The target is a bacterial HIT-like protein.

Target sequence: MTDDFYCDEVLSGKTRVDVVLETETVLAYHHTRPFWPVHIVVIPKRHVPSLTDLGDAPEALLHELMSVVRVVARQVEEEHGAARVLTNLGLYQDSKHLHFHVNSGDPRA

Starting minibinder sequence: GLSEEERKEMKKEFVEIFEEKLKEDPEFKSLIKKAGSIEEMKDILFEAYMEYRPMTGGDTDFIFSIKVFLKKVKDFLKKLFSKFFGNR

In silico complex, binder last:
Amino acid sequence: MTDDFYCDEVLSGKTRVDVVLETETVLAYHHTRPFWPVHIVVIPKRHVPSLTDLGDAPEALLHELMSVVRVVARQVEEEHGAARVLTNLGLYQDSKHLHFHVNSGDPRA
Amino acid sequence: GLSEEERKEMKKEFVEIFEEKLKEDPEFKSLIKKAGSIEEMKDILFEAYMEYRPMTGGDTDFIFSIKVFLKKVKDFLKKLFSKFFGNR
């Protein structure tokens, strides 16, 4: 059984999300229950386990993913004055589909 | 932090998922009842979830994160109630 919320719920269209930016290979959208006032999730459109385990994903996909992360992070920084970029690993990563959080503001402020 | 209204809504959603798991997973229900009363465990586990949630920064959708948390609770209780205590 795959532990892939993003393929099963988001990319399938089962869970409707508010899209920020979409390319052929990458989707960025507003988190469904934000932990920060600005909380955007950036994912590849195919299954990639984590930052430290790319599986069979080509290096080009990681480059494309990071290109979108950079665009989204710049927009957040410009609009809000500050931004964080993070990706969870191991026990902090609930779903083993690589995803980045681009966020700003105090948690629940 | 969370508004009082937001926290109440989160607890309602947590309890709904918790109750669903109790119905669908008899082993989980048995483990929960060994740990405490169902009503006590609702409150205890919600507070534990709310301490857990910041550690991941809301890693996934709220509903999915609750399901992940409850699986961890089940695994923890299975270890706690090992075969030496008749829990398998």
């Amino acid at each position: 059984m795959t532990d892939d919320f993003y393929c099963d719920e988001v990319l399938s269209g089962k869970t409707r999300v508010d899209v920020v930016l979409e390319t052929e290979t990458v989707l960025a959208y507003h988190h469904t229950r934000p932990f920060w006032p600005v909380h955007i999730v950036v994912i590849p459109k195919r299954h990639v386990p984590s930052l430290t385990d790319l599986g069979d994903a080509p290096e080009a996909l990681l480059h494309e993913l990071m290109s979108v992360v950079r665009v989204v992070a710049r927009q957040v920084e410009e609009e809000h004055g500050a931004a964080r970029v993070l990706t969870n690993l191991g026990l902090y990563q609930d779903s083993k589909h690589l995803h980045f959080h681009v966020n700003s503001g105090d948690p629940r402020a | 932090g969370l508004s009082e209204e937001e926290r109440k809504e989160m607890k309602k959603e947590f309890v709904e998922i918790f109750e669903e798991k109790l119905k669908e997973d008899p082993e989980f229900k048995s483990l929960i009842k060994k740990a405490g009363s169902i009503e006590e465990m609702k409150d205890i586990l919600f507070e534990a979830y709310m301490e857990y949630r910041p550690m991941t920064g809301g890693d996934t959708d709220f509903i999915f994160s609750i399901k992940v948390f409850l699986k961890k609770v089940k695994d923890f209780l299975k270890k706690l109630f090992s075969k030496f205590f008749g829990n398998r």

Every structure here is predicted, and every verdict on binding is drawn from those predictions rather than from measurement.

## Variant 1: the N-terminal loop

Leu2Glu ranks worse than the starting design, which remains the baseline. The binder's leucine only grazes target Arg108. Glutamate might seem a natural partner for arginine, but the variant has no reliable predicted pose, and the contacts do not explain why.

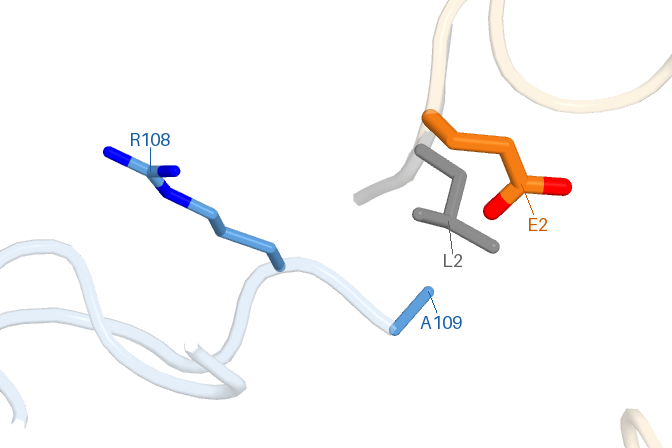
Leu2Glu near target Arg108 and Ala109, with the old side chain gray, the new one orange and target residues blue. Dashes in these pictures mark polar contacts in a single prediction; the discussion ignores those that don't recur across predictions.

## Variant 2: position 62

Phe62Ile, in helix 4, ranks about level with the baseline and is not kept. Both side chains rest against target Arg33, suggesting that this contact does not need an aromatic ring.

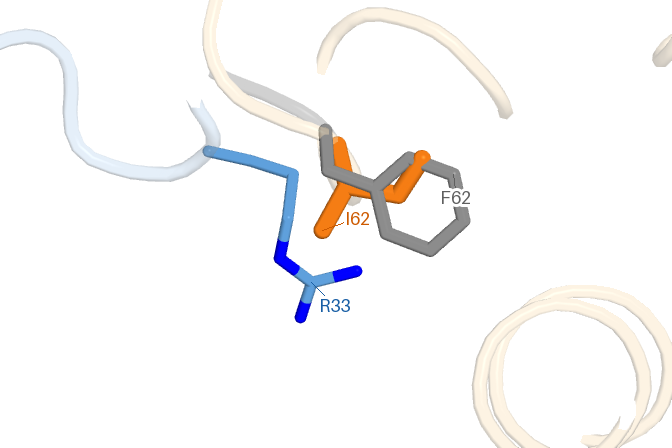
Phe62Ile beside target Arg33.

## Variant 3: two loops and helix 4

Leu2Trp/Asp59Trp/Phe64Asn is a poorer predicted binder and cannot be placed with confidence. In the baseline, Asp59 of the binder's central loop, between helices 3 and 4, hydrogen-bonds to target Asn88, His99 and His101, while binder Phe64 lies against target Phe5, Asp94 and Ser95. Tryptophan probably fits the polar site badly, and asparagine offers less packing surface, but the edits cannot be judged separately.

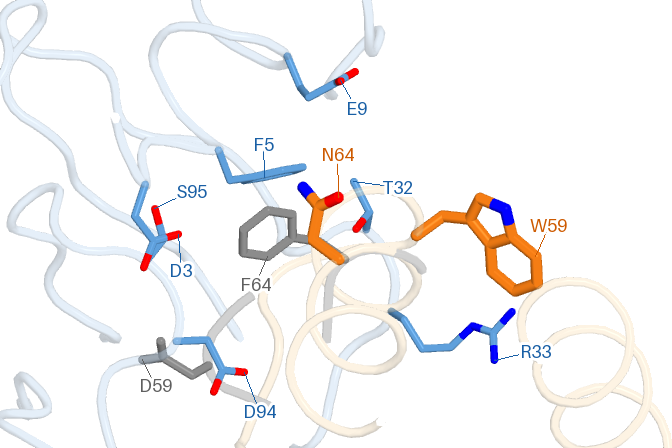
Asp59Trp and Phe64Asn, overlaid on the baseline pose, near target Phe5, Asp94 and Ser95.

## Variant 4: proline in the central loop

Asp61Pro is expected to hurt. The aspartate touches target Phe5 and hydrogen-bonds to target Thr32. Proline's side chain cannot make that bond and restricts the backbone, either of which could explain why no dependable pose emerges.

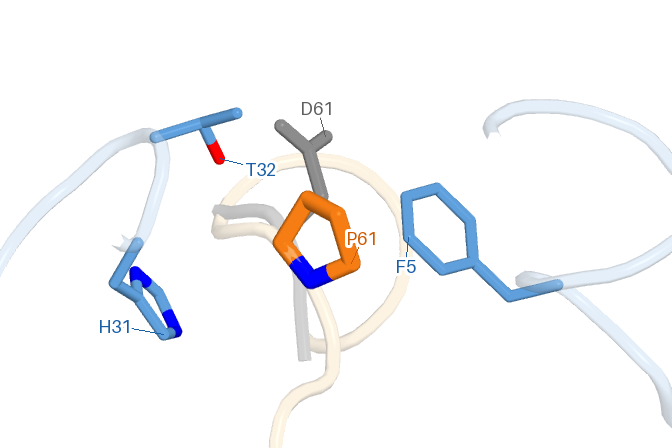
Asp61Pro, overlaid on the baseline pose, with target Phe5, His31 and Thr32.

## Variant 5: position 53

With Arg53Tyr in helix 3, the design ranks worse. The arginine hydrogen-bonds to the backbone of target Arg33. A rigid tyrosine may be unable to follow the same path, though the variant's placement is too uncertain to tell.

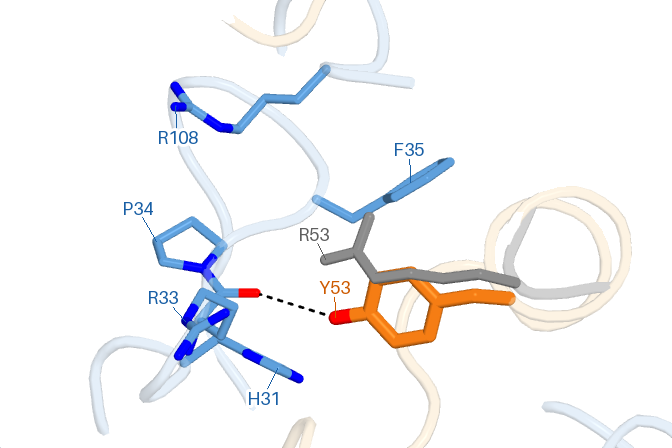
Arg53Tyr near target Arg33, Pro34 and Phe35.

## Variant 6: helices 1 and 4

Met10Tyr/Ser82Gly makes little difference to the ranking and is set aside. Tyrosine settles against target Arg33, which methionine only brushed, while position 82 has no steady contact either way. Elsewhere, binder Leu2 gains a backbone hydrogen bond with target Arg108, and binder Thr60 loses its packing against target Asp94.

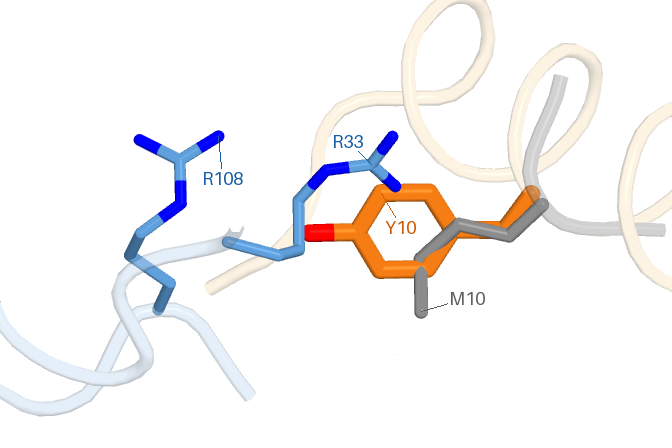
Met10Tyr with target Arg33 and Arg108.

## Variant 7: positions 1 and 10

Gly1Ser/Met10Phe ranks about the same, so the baseline stands. Position 1 still only skims target Arg108. Phenylalanine meets target Arg33, but the salt bridge from binder Glu6 to target Arg108 disappears, perhaps offsetting the gain.

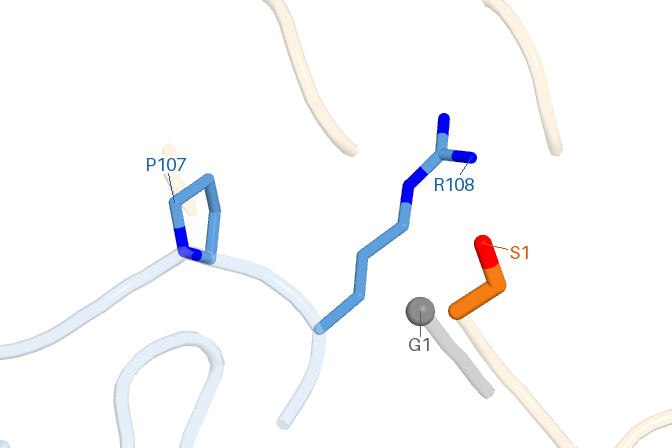
Gly1Ser near target Pro107 and Arg108.

## Variant 8: a shorter acid

Glu6Asp, in helix 1, gives a poorer predicted binder. Glutamate forms a salt bridge with target Arg108, whereas the variant has no trustworthy pose. Aspartate keeps the charge but is a methylene shorter and less favorable in helices, so reach or helix stability may matter.

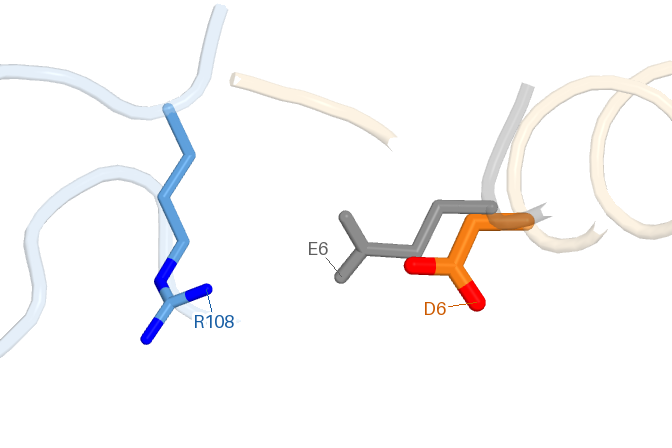
Glu6Asp beside target Arg108.

## Variant 9: an added hydroxyl

Phe64Tyr, in helix 4, is expected neither to help nor to hurt, and is not adopted. The ring stays against target Phe5 but trades target Asp94 and Ser95 for target Met1 and a hydrogen bond to the backbone of target Thr2. The exchange appears roughly even.

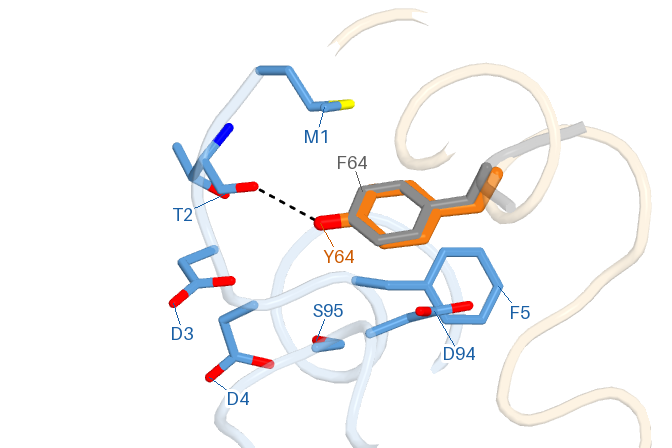
Phe64Tyr among target Met1, Thr2, Phe5, Asp94 and Ser95.

## Variant 10: two acidic positions

Glu6Tyr/Asp61His ranks worse, and its binding mode is unresolved. Rings replace the carboxylates that engaged target Arg108 and Thr32. Both positions were sensitive to earlier single edits, so either could be responsible.

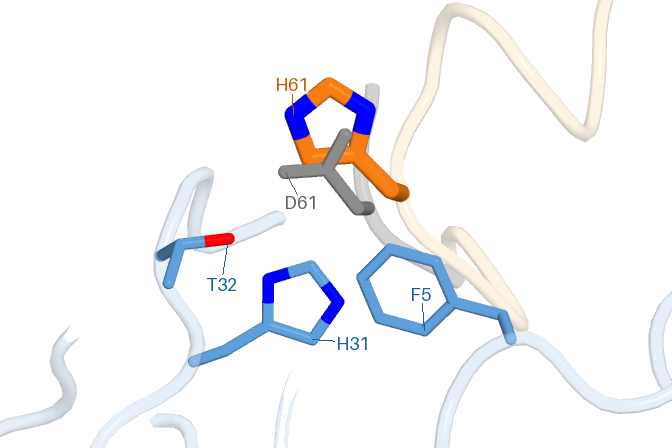
Asp61His with target Phe5, His31 and Thr32.

## Variant 11: position 54

Pro54Asn, in helix 3, ranks far better and becomes the baseline. Proline lay against target Phe35, while asparagine contacts target Ala109. Its neighbors gain contacts: binder Tyr52 packs against target Asp94, and binder Arg53 meets target Phe35 and hydrogen-bonds to the backbone of target Pro34. Removing proline restores a backbone NH and relaxes a constraint, which plausibly lets the helix fit the target more closely.

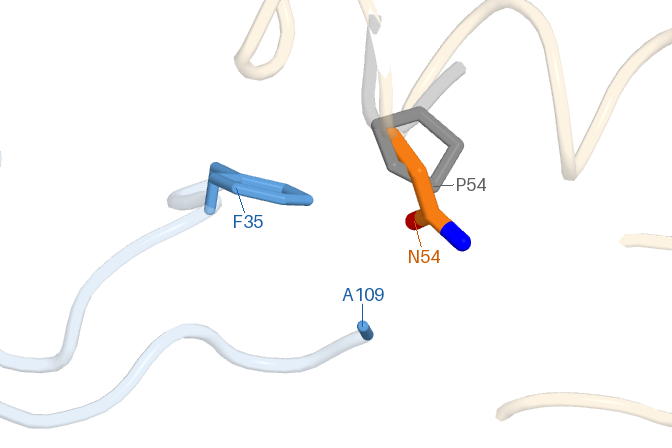
Pro54Asn with target Phe35 and Ala109.

## Variant 12: position 59

Asp59Tyr is a far poorer predicted binder than the new baseline, with no convincing pose. This lone edit removes the carboxylate bonded to target Asn88, His99 and His101. The site seems to need a compact hydrogen-bond acceptor, despite the like charge of target Asp94 nearby.

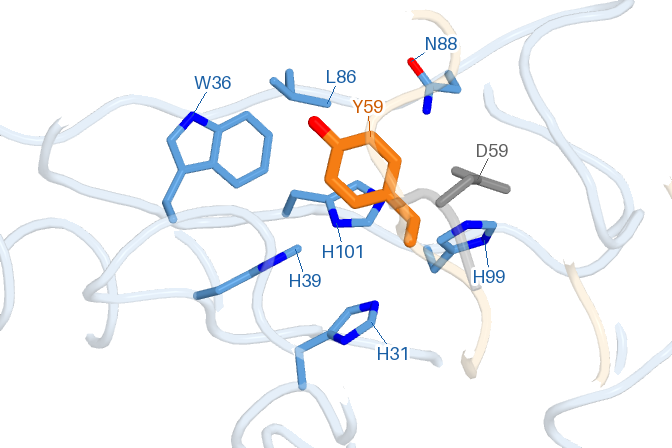
Asp59Tyr, overlaid on the baseline pose, near target Asn88, His99 and His101.

## Variant 13: helices 1 and 3

Glu6Asp/Arg53Val is expected to hurt greatly. Valine still touches target Phe35 but cannot make arginine's hydrogen bonds to the backbone of target Pro34 and Arg108. Binder Leu2 also leaves target Ala109, and new contacts from binder Met55 to target Tyr92 and binder Ser65 to target Asp94 do not compensate. Position 6 has no steady contact before or after, but Glu6Asp was unfavorable alone and may contribute.

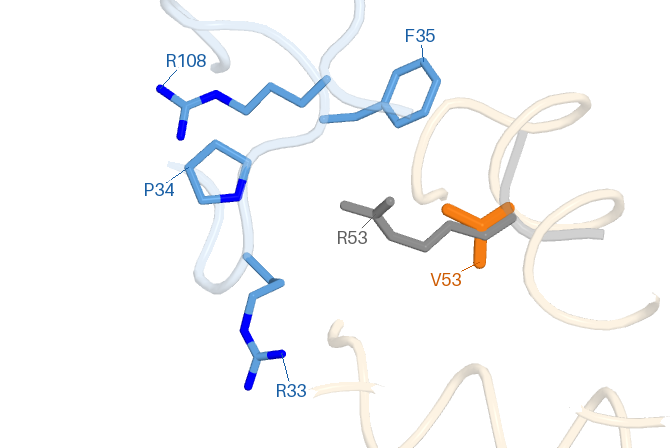
Arg53Val near target Pro34, Phe35 and Arg108.

## Variant 14: two glycines

Gly1Ser/Gly57Leu is a better predicted binder, and both edits are carried forward. In the central loop, leucine packs against target Phe35 and Trp36, which glycine scarcely reached. Position 1 remains peripheral, and binder Lys72 loses its bond to the backbone of target Leu91. Covering the aromatic patch is the likelier source of the gain, although no variant isolates it.

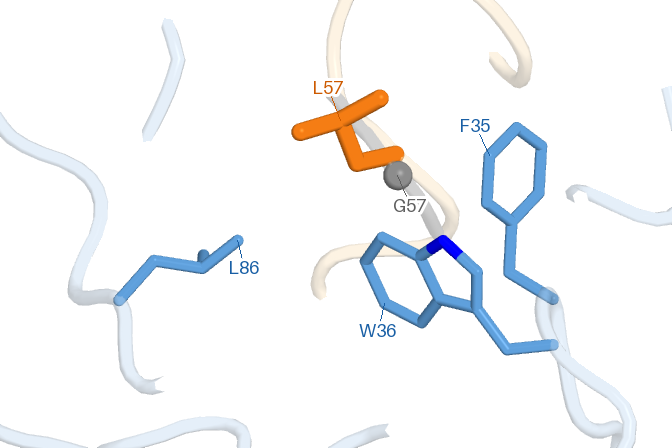
Gly57Leu with target Phe35, Trp36 and Leu86.

## Variant 15: the N-terminus and helix 3

Ser1Gly/Arg53Tyr/Asn54Lys ranks worse than this baseline. Tyrosine and lysine preserve the packing against target Phe35 and Ala109, and position 1 stays marginal. However, arginine's hydrogen bond to the backbone of target Arg108 is gone, and binder Thr56 parts from target Tyr92. These losses may explain the decline.

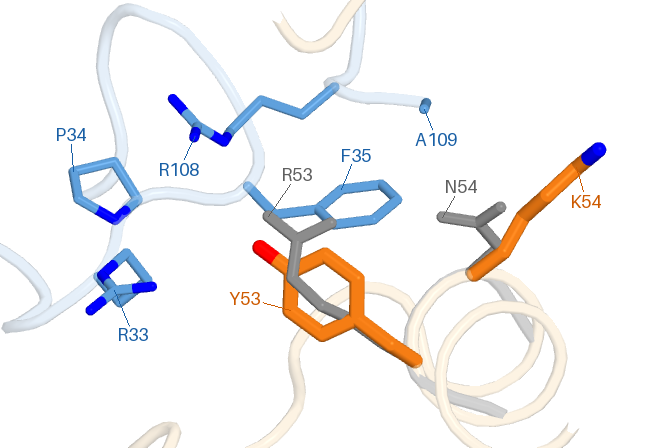
Arg53Tyr and Asn54Lys near target Phe35, Arg108 and Ala109.

## Variant 16: from helix 3 into the loop

Thr56Trp/Gly58Met/Asp59Thr ranks far worse and lacks a reliable pose. Binder Thr56 and Gly58 use their backbones to hydrogen-bond with target Asn88 and His31, respectively. Bulky replacements could distort this stretch, while threonine at 59 removes the carboxylate.

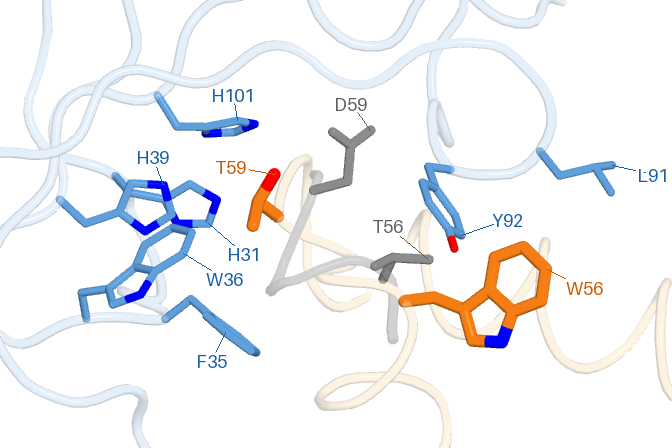
Asp59Thr and Thr56Trp among target His31, Trp36, Tyr92 and His101.

## Variant 17: positions 1, 57 and 72

Ser1Arg/Leu57Met/Lys72Val yields a far poorer predicted binder whose placement is uncertain. Arginine could repel target Arg108, methionine may cover target Phe35 and Trp36 less snugly, and valine may weaken helix 4, where lysine only brushed target Leu91. The contacts cannot decide among these possibilities.

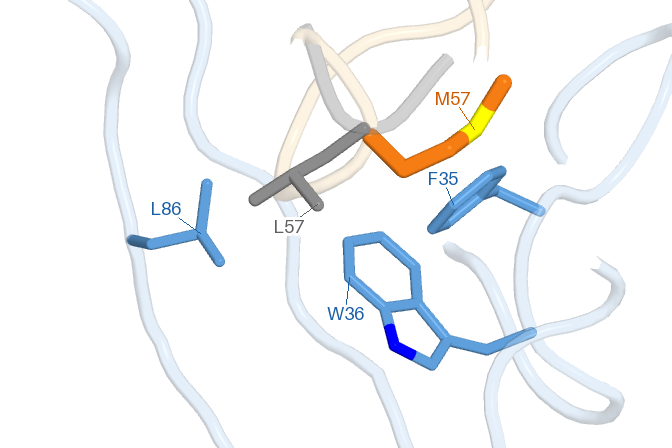
Leu57Met, overlaid on the baseline pose, with target Phe35, Trp36 and Leu86.

## Variant 18: three new charges

Met10Asp/Ser30Lys/Ile63Arg is expected to help, and all three edits join the baseline. Aspartate in helix 1 turns a glancing contact with target Arg33 into a salt bridge. Binder positions 30 and 63, in helices 2 and 4, have no steady target contact before or after.

Elsewhere, binder Ser1, Ser65 and Lys72 gain hydrogen bonds to target Arg108, Asp94 and Leu91, respectively, while binder Leu2 and Arg53 lose packing. Charge pairing is an appealing explanation, since variants with aromatic rings at position 10 were neutral, but the credit belongs to the set.

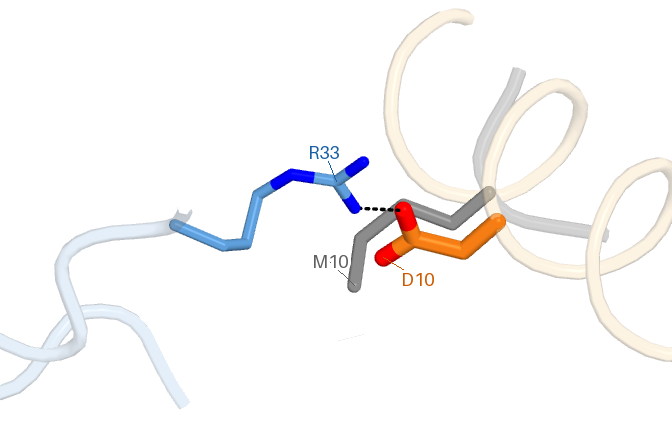
Met10Asp beside target Arg33.

## The resulting design

Variant 18 is the best design overall. It carries Gly1Ser/Met10Asp/Ser30Lys/Pro54Asn/Gly57Leu/Ile63Arg, ranks far better than the start and has a confidently predicted interface.

Final sequence: SLSEEERKEDKKEFVEIFEEKLKEDPEFKKLIKKAGSIEEMKDILFEAYMEYRNMTLGDTDFRFSIKVFLKKVKDFLKKLFSKFFGNR

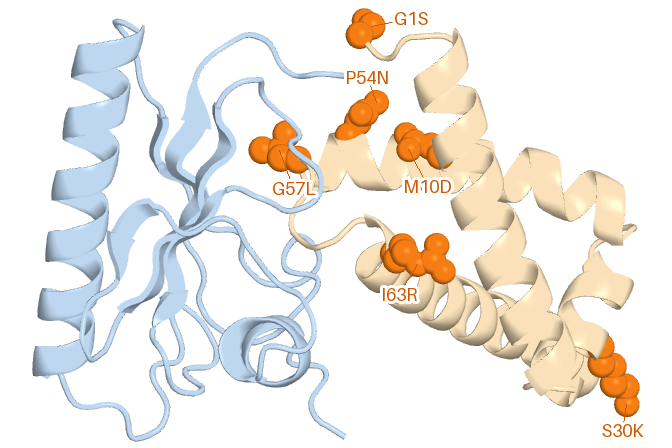
The final complex, with the target pale blue, the binder pale orange and side chains that differ from the start as orange spheres.

## What the target wants

The predictions favor a central loop that presents Asp59 to target Asn88, His99 and His101. Around it, binder Thr56 and Gly58 supply backbone hydrogen bonds, and binder Asp61 engages target Thr32. The best designs have asparagine in place of proline at 54, and a leucine at 57 covering target Phe35 and Trp36.

Helix 1 offers acids to the target's arginines: binder Glu6 pairs with target Arg108, and binder Asp10 and Glu13 with target Arg33. Helix 4 is more tolerant, accepting phenylalanine or isoleucine at 62 and phenylalanine or tyrosine at 64.

The predictions disfavor replacing binder Asp59 or Asp61, shortening Glu6, or putting glutamate at position 2. They also favor keeping binder Arg53: although it has no steady contact in the final model, every variant that replaces it ranks worse.